Fitting a helical minibinder to a Nocardia WXG100 protein

A long, greasy stripe on a pair of helices poses an awkward chemical problem. A binder has to cover its leucines, methionine and aromatic rings while also accommodating the polar and charged groups scattered alongside them. Here that surface belongs to a WXG100 family type VII secretion target from Nocardia, and the binder is a three-helix protein of 63 residues. All the structures are computer models, so every effect on binding is predicted rather than measured.

The target sequence, which may be one domain of the protein: MLYDPAKILALISDLESYQSAITAERTNADDASKKLLSQAWQSGDSGASVAFQQKHKTLMDDMDGLLAVLGKGITNVRGALEKAQATDQHVADDFVW

The starting binder: LYEAILKKDNPEKALKAYDLFKRAIRKIFRKFAKGFKKLFRSMGIDADKEIDSLFDRMEKEIF

Computed backbone of the complex, before any changes:
């Protein structure tokens, strides 16, 4: 894999943009789920209502986990870039020798 | 889950809300899939099929 700081920075920017878009759509999903519960199961007494609420909670928890994994991936890519840049500076210093 | 929605007094509004929910979740999954694919490709790993399979399974569990 070719090292390219500009390409790595563009990757980080894209991934952060995806995180932002996902957060916005999570708000839309939450709003839609509230409307669904109010329109479909106002009493909240059916097995289908309970099942949906459980699946919705599991989904939100899974999304939080995936956002955390994606965030860690971004941090790892940023750290790798910083380490590669530090190594390039060290090699340059050795070259003056 | 669809059949339960059809049994309510306001089925049109409930079905519209469910459609909005589905669309939002699919957009989220597409963004996650794009992000993870790009991340793994940057590491030299082609995980496109594994990532697509993950989100297909998650969609099945919800819908």
């Amino acid at each position: 894999m070719l090292y390219d700081p500009a390409k790595i920075l563009a990757l980080i920017s894209d991934l952060e943009s995806y995180q932002s878009a996902i957060t916005a759509e999570r708000t839309n999903a939450d709003d839609a789920s509230k409307k669904l519960l109010s329109q479909a199961w106002q009493s909240g007494d059916s097995g289908a209502s309970v099942a949906f609420q459980q699946k919705h909670k599991t989904l939100m928890d899974d999304m939080d986990g995936l956002l955390a994994v994606l965030g860690k991936g971004i941090t790892n890519v940023r750290g790798a870039l910083e380490k590669a840049q530090a190594t390039d500076q060290h090699v340059a210093d050795d070259f003056v020798w | 889950l669809y059949e339960a929605i059809l049994k309510k007094d306001n089925p049109e509004k409930a079905l519209k809300a469910y459609d909005l929910f589905k669309r939002a979740i699919r957009k989220i999954f597409r963004k996650f899939a794009k992000g993870f694919k790009k991340l793994f490709r940057s590491m030299g790993i082609d995980a496109d099929k594994e990532i697509d399979s993950l989100f297909d399974r998650m969609e099945k569990e919800i819908f």

The binder's long second helix makes most of the contacts, with the first and third helping from the sides. Each variant carries one or more substitutions in the binder and is compared with the working design, meaning the best one so far.

Think of p.Ile28Leu with p.Leu39Pro as a large downgrade to predicted binding. In the starting design, Ile28 rests against target Ile22, Glu25, Arg26 and Met63, and Leu39 covers target Gly73. The variant has no reliable bound arrangement. Proline lacks the backbone NH that a helix uses for hydrogen bonding, making it a natural suspect, but the paired changes cannot be separated.

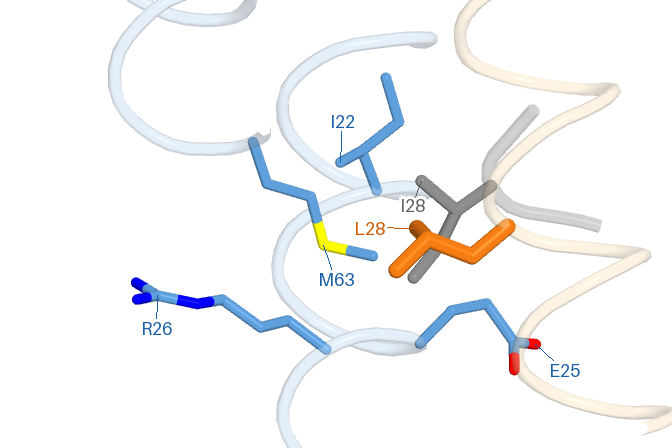
The p.Ile28Leu substitution overlaid on the earlier design's pose, with the old side chain gray, the new one orange, and target Ile22, Glu25, Arg26 and Met63 blue. Each close-up shows one of several predicted models, with close polar atoms joined by dashes; the discussion ignores those that don't recur across predictions.

The p.Ile62Phe variant is predicted to bind about as strongly as the starting design. Near the end of the third helix, Ile62 touches target Leu59, and the larger ring also reaches target Lys55. Elsewhere, binder Ile5 leaves target Trp41, and binder Lys38 loses its hydrogen bond to target Tyr18, perhaps offsetting the added contact. Isoleucine stays.

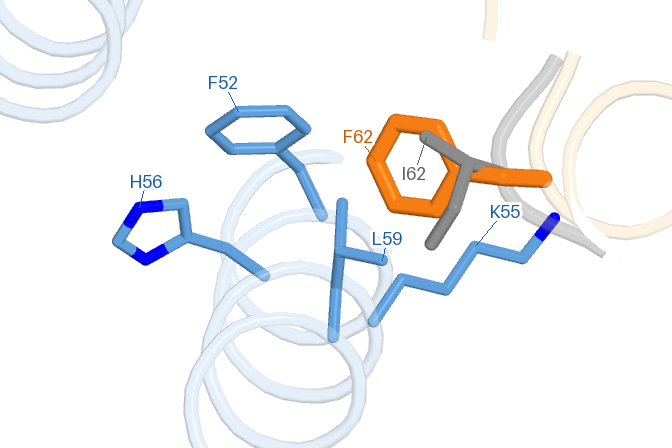
The p.Ile62Phe substitution beside target Phe52, Lys55, His56 and Leu59.

Under p.Ile62Gln, modeled binding is essentially unaffected. Glutamine still lies against target Leu59, presumably using the carbon stem below its amide, which suggests that this position does not need a fully nonpolar side chain. The starting design remains in place.

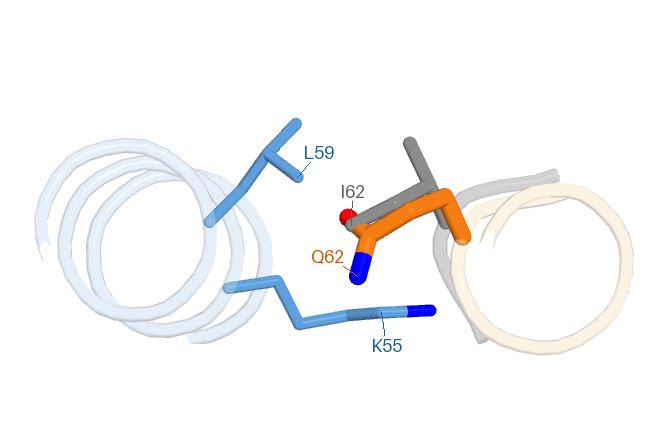
The p.Ile62Gln substitution with target Lys55 and Leu59.

The p.Lys31Arg variant's predicted binding parallels that of the working design. On the second helix, Lys31 lies along target Tyr18 and Ile22, while arginine meets target Ala21 and Ile22. Both offer a long stem with a positive tip, which may explain the even trade. A distant salt bridge appears between binder Lys8 and target Asp45, but the substitution is not kept.

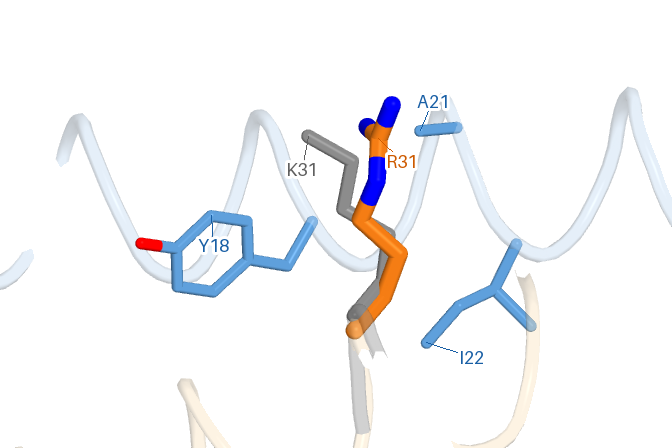
The p.Lys31Arg substitution near target Tyr18, Ala21 and Ile22.

Think of p.Phe32Tyr as a severe downgrade to computed binding. Phe32, on the second helix, sits among target Ile22, Met63, Leu66, Leu67 and Leu70, and with tyrosine the binder cannot be placed with confidence. The added hydroxyl would probably have to shed water without finding a hydrogen-bond partner among these oily side chains. Phenylalanine stays.

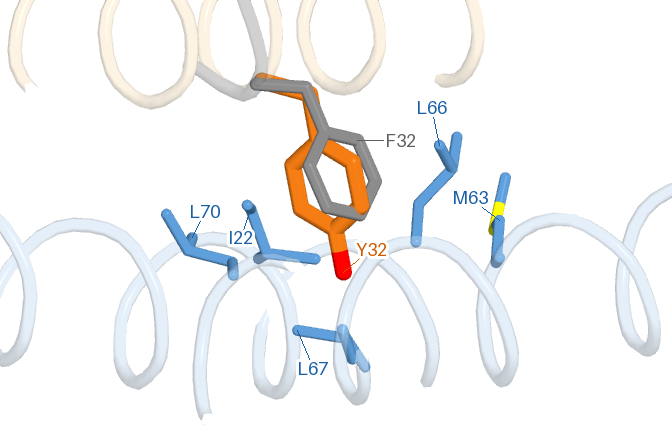
The p.Phe32Tyr substitution overlaid on the earlier pose, among target Ile22, Met63, Leu66, Leu67 and Leu70.

The p.Phe21Tyr variant is expected to bind more strongly. Earlier in the same helix, Phe21 contacts target Ala29, Ser33, Phe52 and His56. Tyrosine keeps those neighbors, adds target Ala32 and forms a hydrogen bond to His56. Having a polar partner plausibly makes the hydroxyl useful here, in contrast to position 32. This variant becomes the working design.

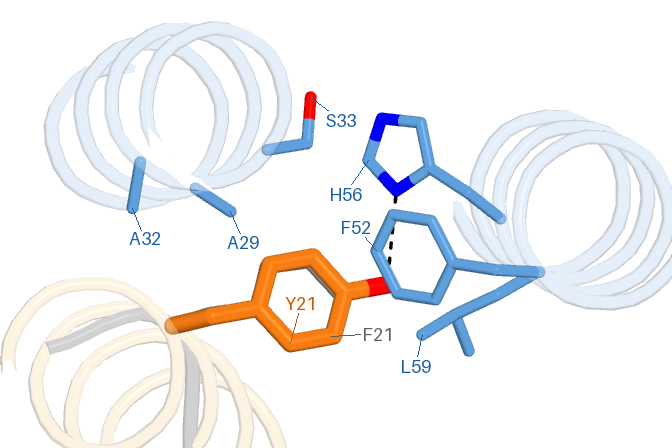
The p.Phe21Tyr substitution among target Ala29, Ala32, Ser33, Phe52 and His56.

Under p.Ile62Gln, now alongside Tyr21, predicted binding is about the same. Glutamine again preserves the contact with target Leu59. Binder Glu61 gains a backbone hydrogen bond to target Lys55, while binder Met58 loses touch with target Leu66. The substitution is set aside.

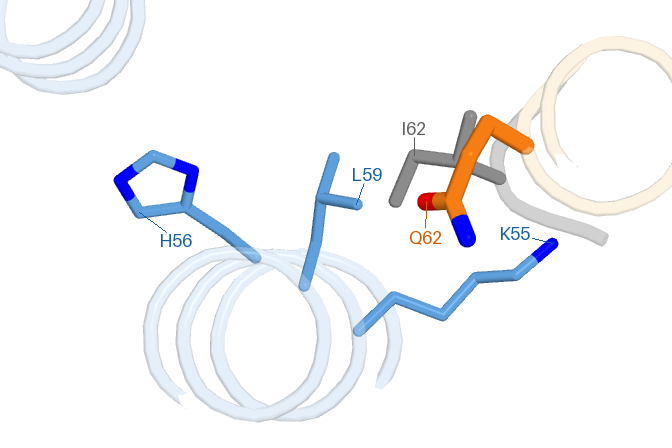
The p.Ile62Gln substitution next to target Lys55, His56 and Leu59.

With p.Lys31Ile and p.Phe36Leu together, modeled binding parallels that of the working design. Ile31 keeps target Tyr18 and Ile22 but drops Ala21. Further along the second helix, Phe36 spans target Leu66, Val69 and Leu70, whereas leucine reaches only Leu70. Gains elsewhere may compensate: binder Phe32 picks up target Leu70, and binder Lys38 hydrogen-bonds to target Tyr18. Neither change is carried forward.

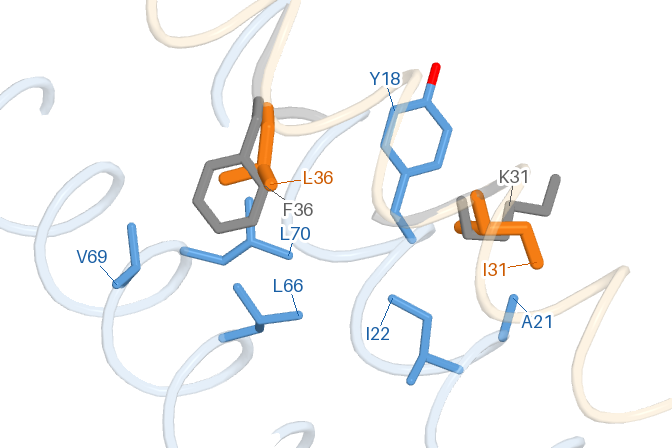
The p.Lys31Ile and p.Phe36Leu substitutions with target Tyr18, Ala21, Ile22, Leu66, Val69 and Leu70.

Think of p.Lys31Arg, repeated in the Tyr21 design, as neutral for predicted binding. Arginine retains lysine's contacts with target Ala21 and Ile22 and gives up target Tyr18. That contact seems dispensable at this position, and the working design is unchanged.

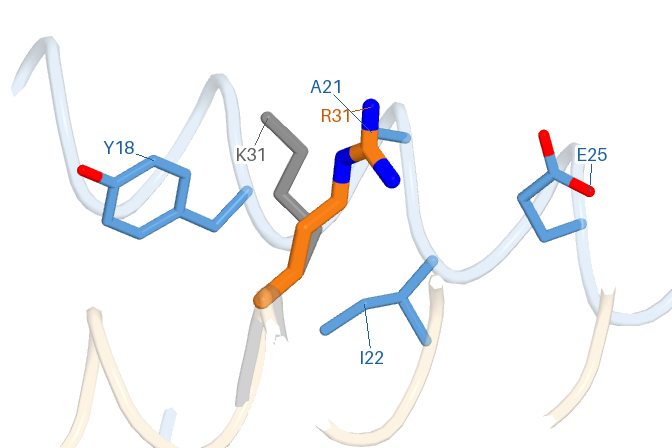
The p.Lys31Arg substitution beside target Tyr18, Ala21, Ile22 and Glu25.

The variant combining p.Leu1Glu and p.Gly35Tyr is predicted to bind far less strongly, and it yields no trustworthy complex. Leu1, at the binder's tip, had covered target Trp41 and Phe52, while Gly35 on the second helix only grazed target Leu15, Tyr18 and Leu70. A charge against aromatic rings could be costly, as could a bulky ring in glycine's narrow space. Either or both may be responsible, and both are dropped.

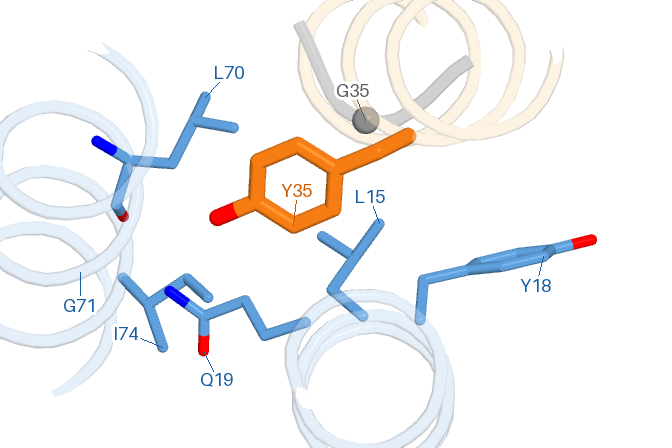
The p.Gly35Tyr substitution among target Leu15, Tyr18, Gln19, Leu70, Gly71 and Ile74.

Under p.Lys34Ile, computed binding hardly changes. Either side chain leans from the second helix onto target Tyr18, so lysine's charge appears unnecessary for this contact. Binder Leu39 additionally reaches target Leu15, but the variant is not adopted.

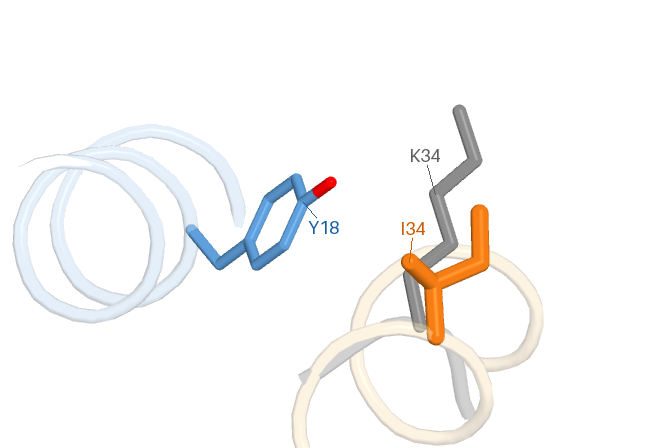
The p.Lys34Ile substitution beside target Tyr18.

The p.Leu39Met variant's expected binding matches that of the working design. Late in the second helix, both residues cover target Gly73. Glycine's lack of a side chain probably leaves a hollow that either nonpolar group can occupy. Leucine stays.

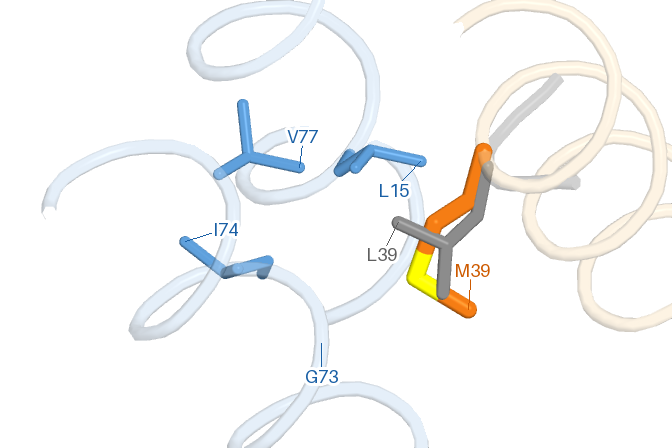
The p.Leu39Met substitution near target Leu15, Gly73, Ile74 and Val77.

Think of p.Ala24Ile as an upgrade to predicted binding. Alanine and isoleucine both face target Asn28 and Ala29 from the second helix, but the larger side chain plausibly fills the space more completely. Other contacts shift too: binder Leu39 gains target Leu15, for example, while binder Tyr21 gives up target Ala29. Ile24 joins Tyr21 in the working design.

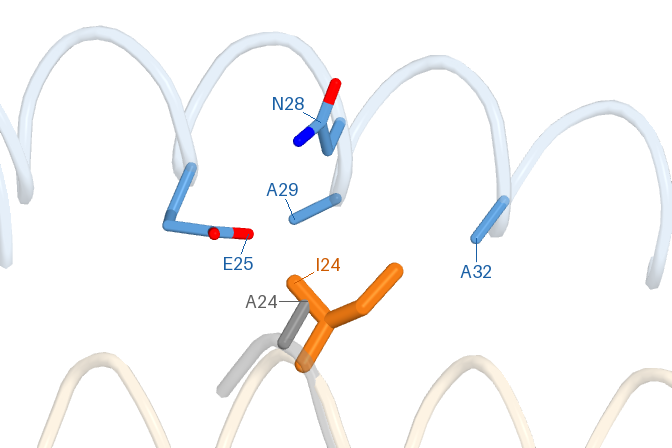
The p.Ala24Ile substitution with target Glu25, Asn28, Ala29 and Ala32.

The variant pairing p.Lys31Leu with p.Phe32Met is expected to bind about as strongly as the working design. Leu31 keeps target Tyr18, Ala21 and Ile22, and Met32 reproduces the ring's contacts with target Ile22, Met63, Leu66 and Leu67. At least in this pairing, a long nonpolar chain seems able to stand in for the aromatic ring. Neither substitution is retained.

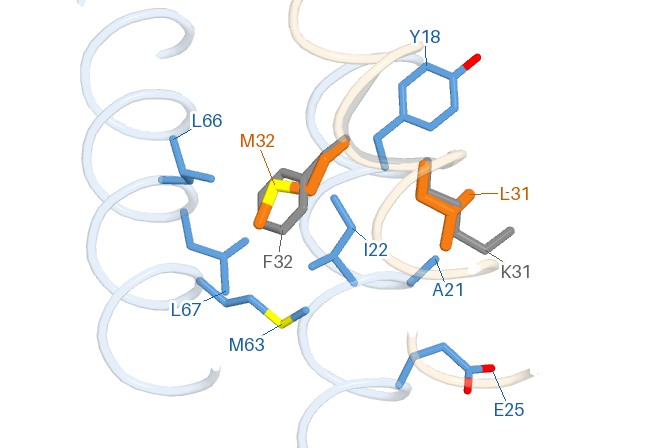
The p.Phe32Met and p.Lys31Leu substitutions among target Tyr18, Ala21, Ile22, Met63, Leu66 and Leu67.

Under p.Phe32Val, modeled binding is far worse. Valine still touches target Ile22 and Leu66 but falls short of Met63 and Leu67, and binder Ile25, Lys31 and Met58 also lose contacts. Taken with the tyrosine and methionine variants, this suggests that position 32 needs both reach and a nonpolar tip. Phe32 remains.

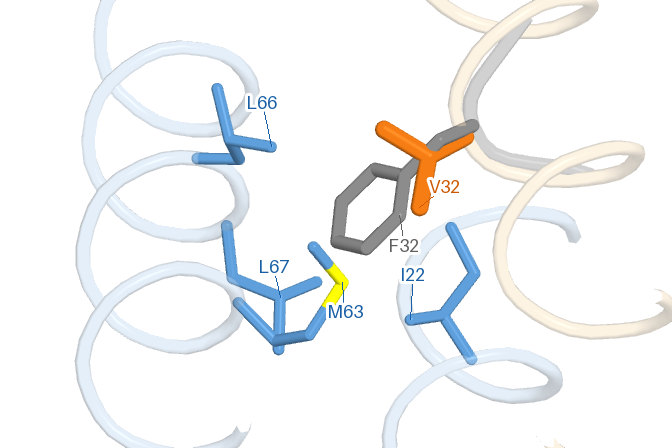
The p.Phe32Val substitution with target Ile22, Met63, Leu66 and Leu67.

The p.Phe36Met variant underperforms the working design in predicted binding and is dropped. Both side chains meet target Leu66, Val69 and Leu70, so these contacts do not explain the decline, although binder Ile25 does lose target Met63. Methionine's flexibility may carry a cost that phenylalanine and leucine avoid, bearing in mind that leucine appears here only in a paired change.

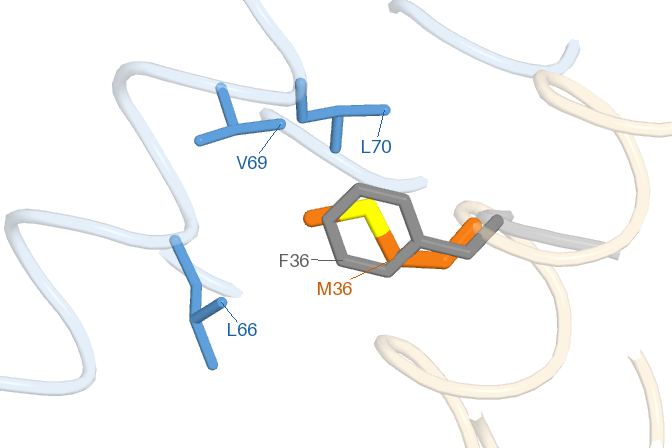
The p.Phe36Met substitution beside target Leu66, Val69 and Leu70.

Think of p.Lys13Thr with p.Ile62Gln as an upgrade to computed binding. Early in the second helix, threonine keeps lysine's contact with target Gln39. Gln62 stays against target Leu59 and adds a backbone hydrogen bond to target Lys55. Binder Lys8 now touches target Gln39 and hydrogen-bonds to its backbone, and binder Ala4 meets target Trp41. Gln62 alone is neutral in earlier designs, but Thr13 is never tested alone, so the gain belongs to the pair. Both enter the working design.

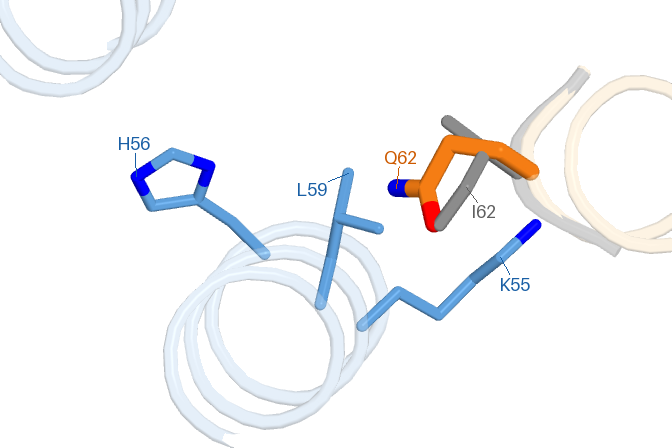
The p.Ile62Gln substitution near target Lys55, His56 and Leu59.

The p.Ile28Lys variant is predicted to bind much less strongly. Ile28 sits midway along the second helix against target Glu25 and Met63, and lysine leaves no dependable binding geometry. The nearby glutamate might look inviting, but the likely problem is a charge confined where a branched hydrocarbon had covered methionine. Isoleucine stays.

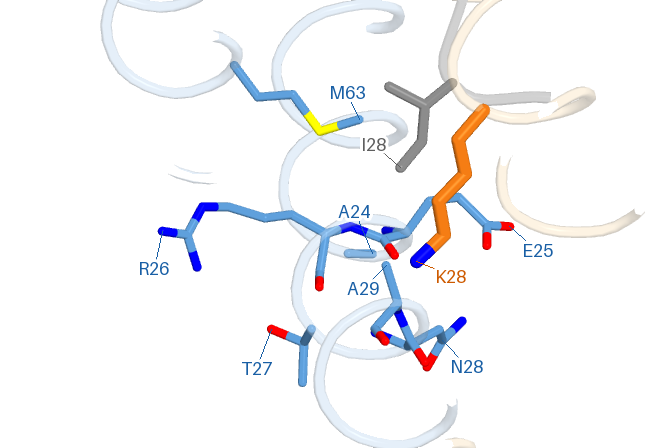
The p.Ile28Lys substitution overlaid on the earlier pose, near target Glu25, Arg26, Ala29 and Met63.

Under p.Leu54Tyr, predicted binding is essentially unaffected. Leu54, on the third helix, has no consistent target contact, whereas tyrosine reaches target Leu66. Meanwhile, binder Ala4 loses target Trp41 and binder Lys8 loses its hold on target Gln39, which may cancel any benefit. The substitution is not kept.

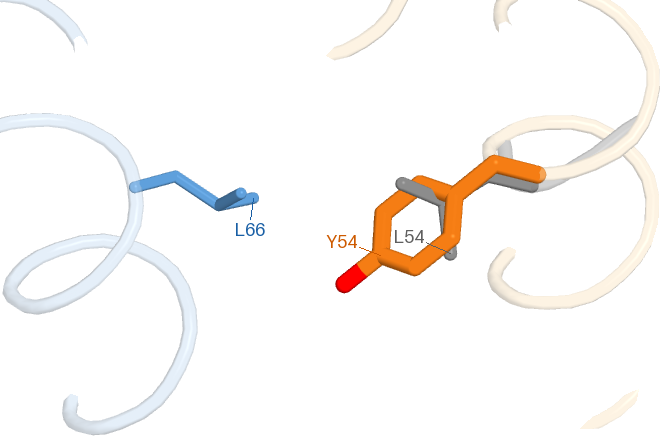
The p.Leu54Tyr substitution beside target Leu66.

The best design overall carries p.Lys13Thr, p.Phe21Tyr, p.Ala24Ile and p.Ile62Gln. Its predicted binding is far better than that of the starting design, and its interface is modeled with confidence.

Its sequence: LYEAILKKDNPETALKAYDLYKRIIRKIFRKFAKGFKKLFRSMGIDADKEIDSLFDRMEKEQF

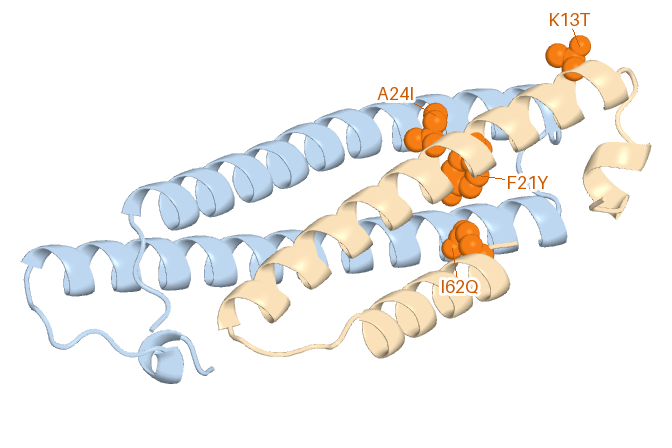
The whole final complex, with the target pale blue, the binder pale orange and the side chains that differ from the start as orange spheres.

For this target, the predictions favor a binder whose long helix presents a nonpolar middle. That means isoleucine at position 28 against target Met63, a long hydrophobic side chain at 32 that reaches target Met63 and Leu67, and phenylalanine at 36 across target Leu66, Val69 and Leu70. Methionine at 32 and leucine at 36 are tolerated within paired changes. The models also prefer isoleucine to alanine at 24, and tyrosine at 21, where it can hydrogen-bond to target His56.

Toward the edges, the favored design has Thr13 and Gln62 together, and retains salt bridges from binder Lys27 to target Glu25 and from binder Lys38 to target Asp14, though neither bridge is tested directly. Binder positions 31, 34, 39, 54 and 62 accept some variety with little predicted effect.

The predictions argue against a positive charge at binder position 28, a hydroxyl or a short side chain at 32, and methionine at 36. Proline at 39, leucine at 28, glutamate at 1 and tyrosine at 35 also call for caution, although each fares poorly only as half of a pair. Overall, the models favor keeping the target's greasy stripe well covered and placing polar groups where a partner or water can meet them.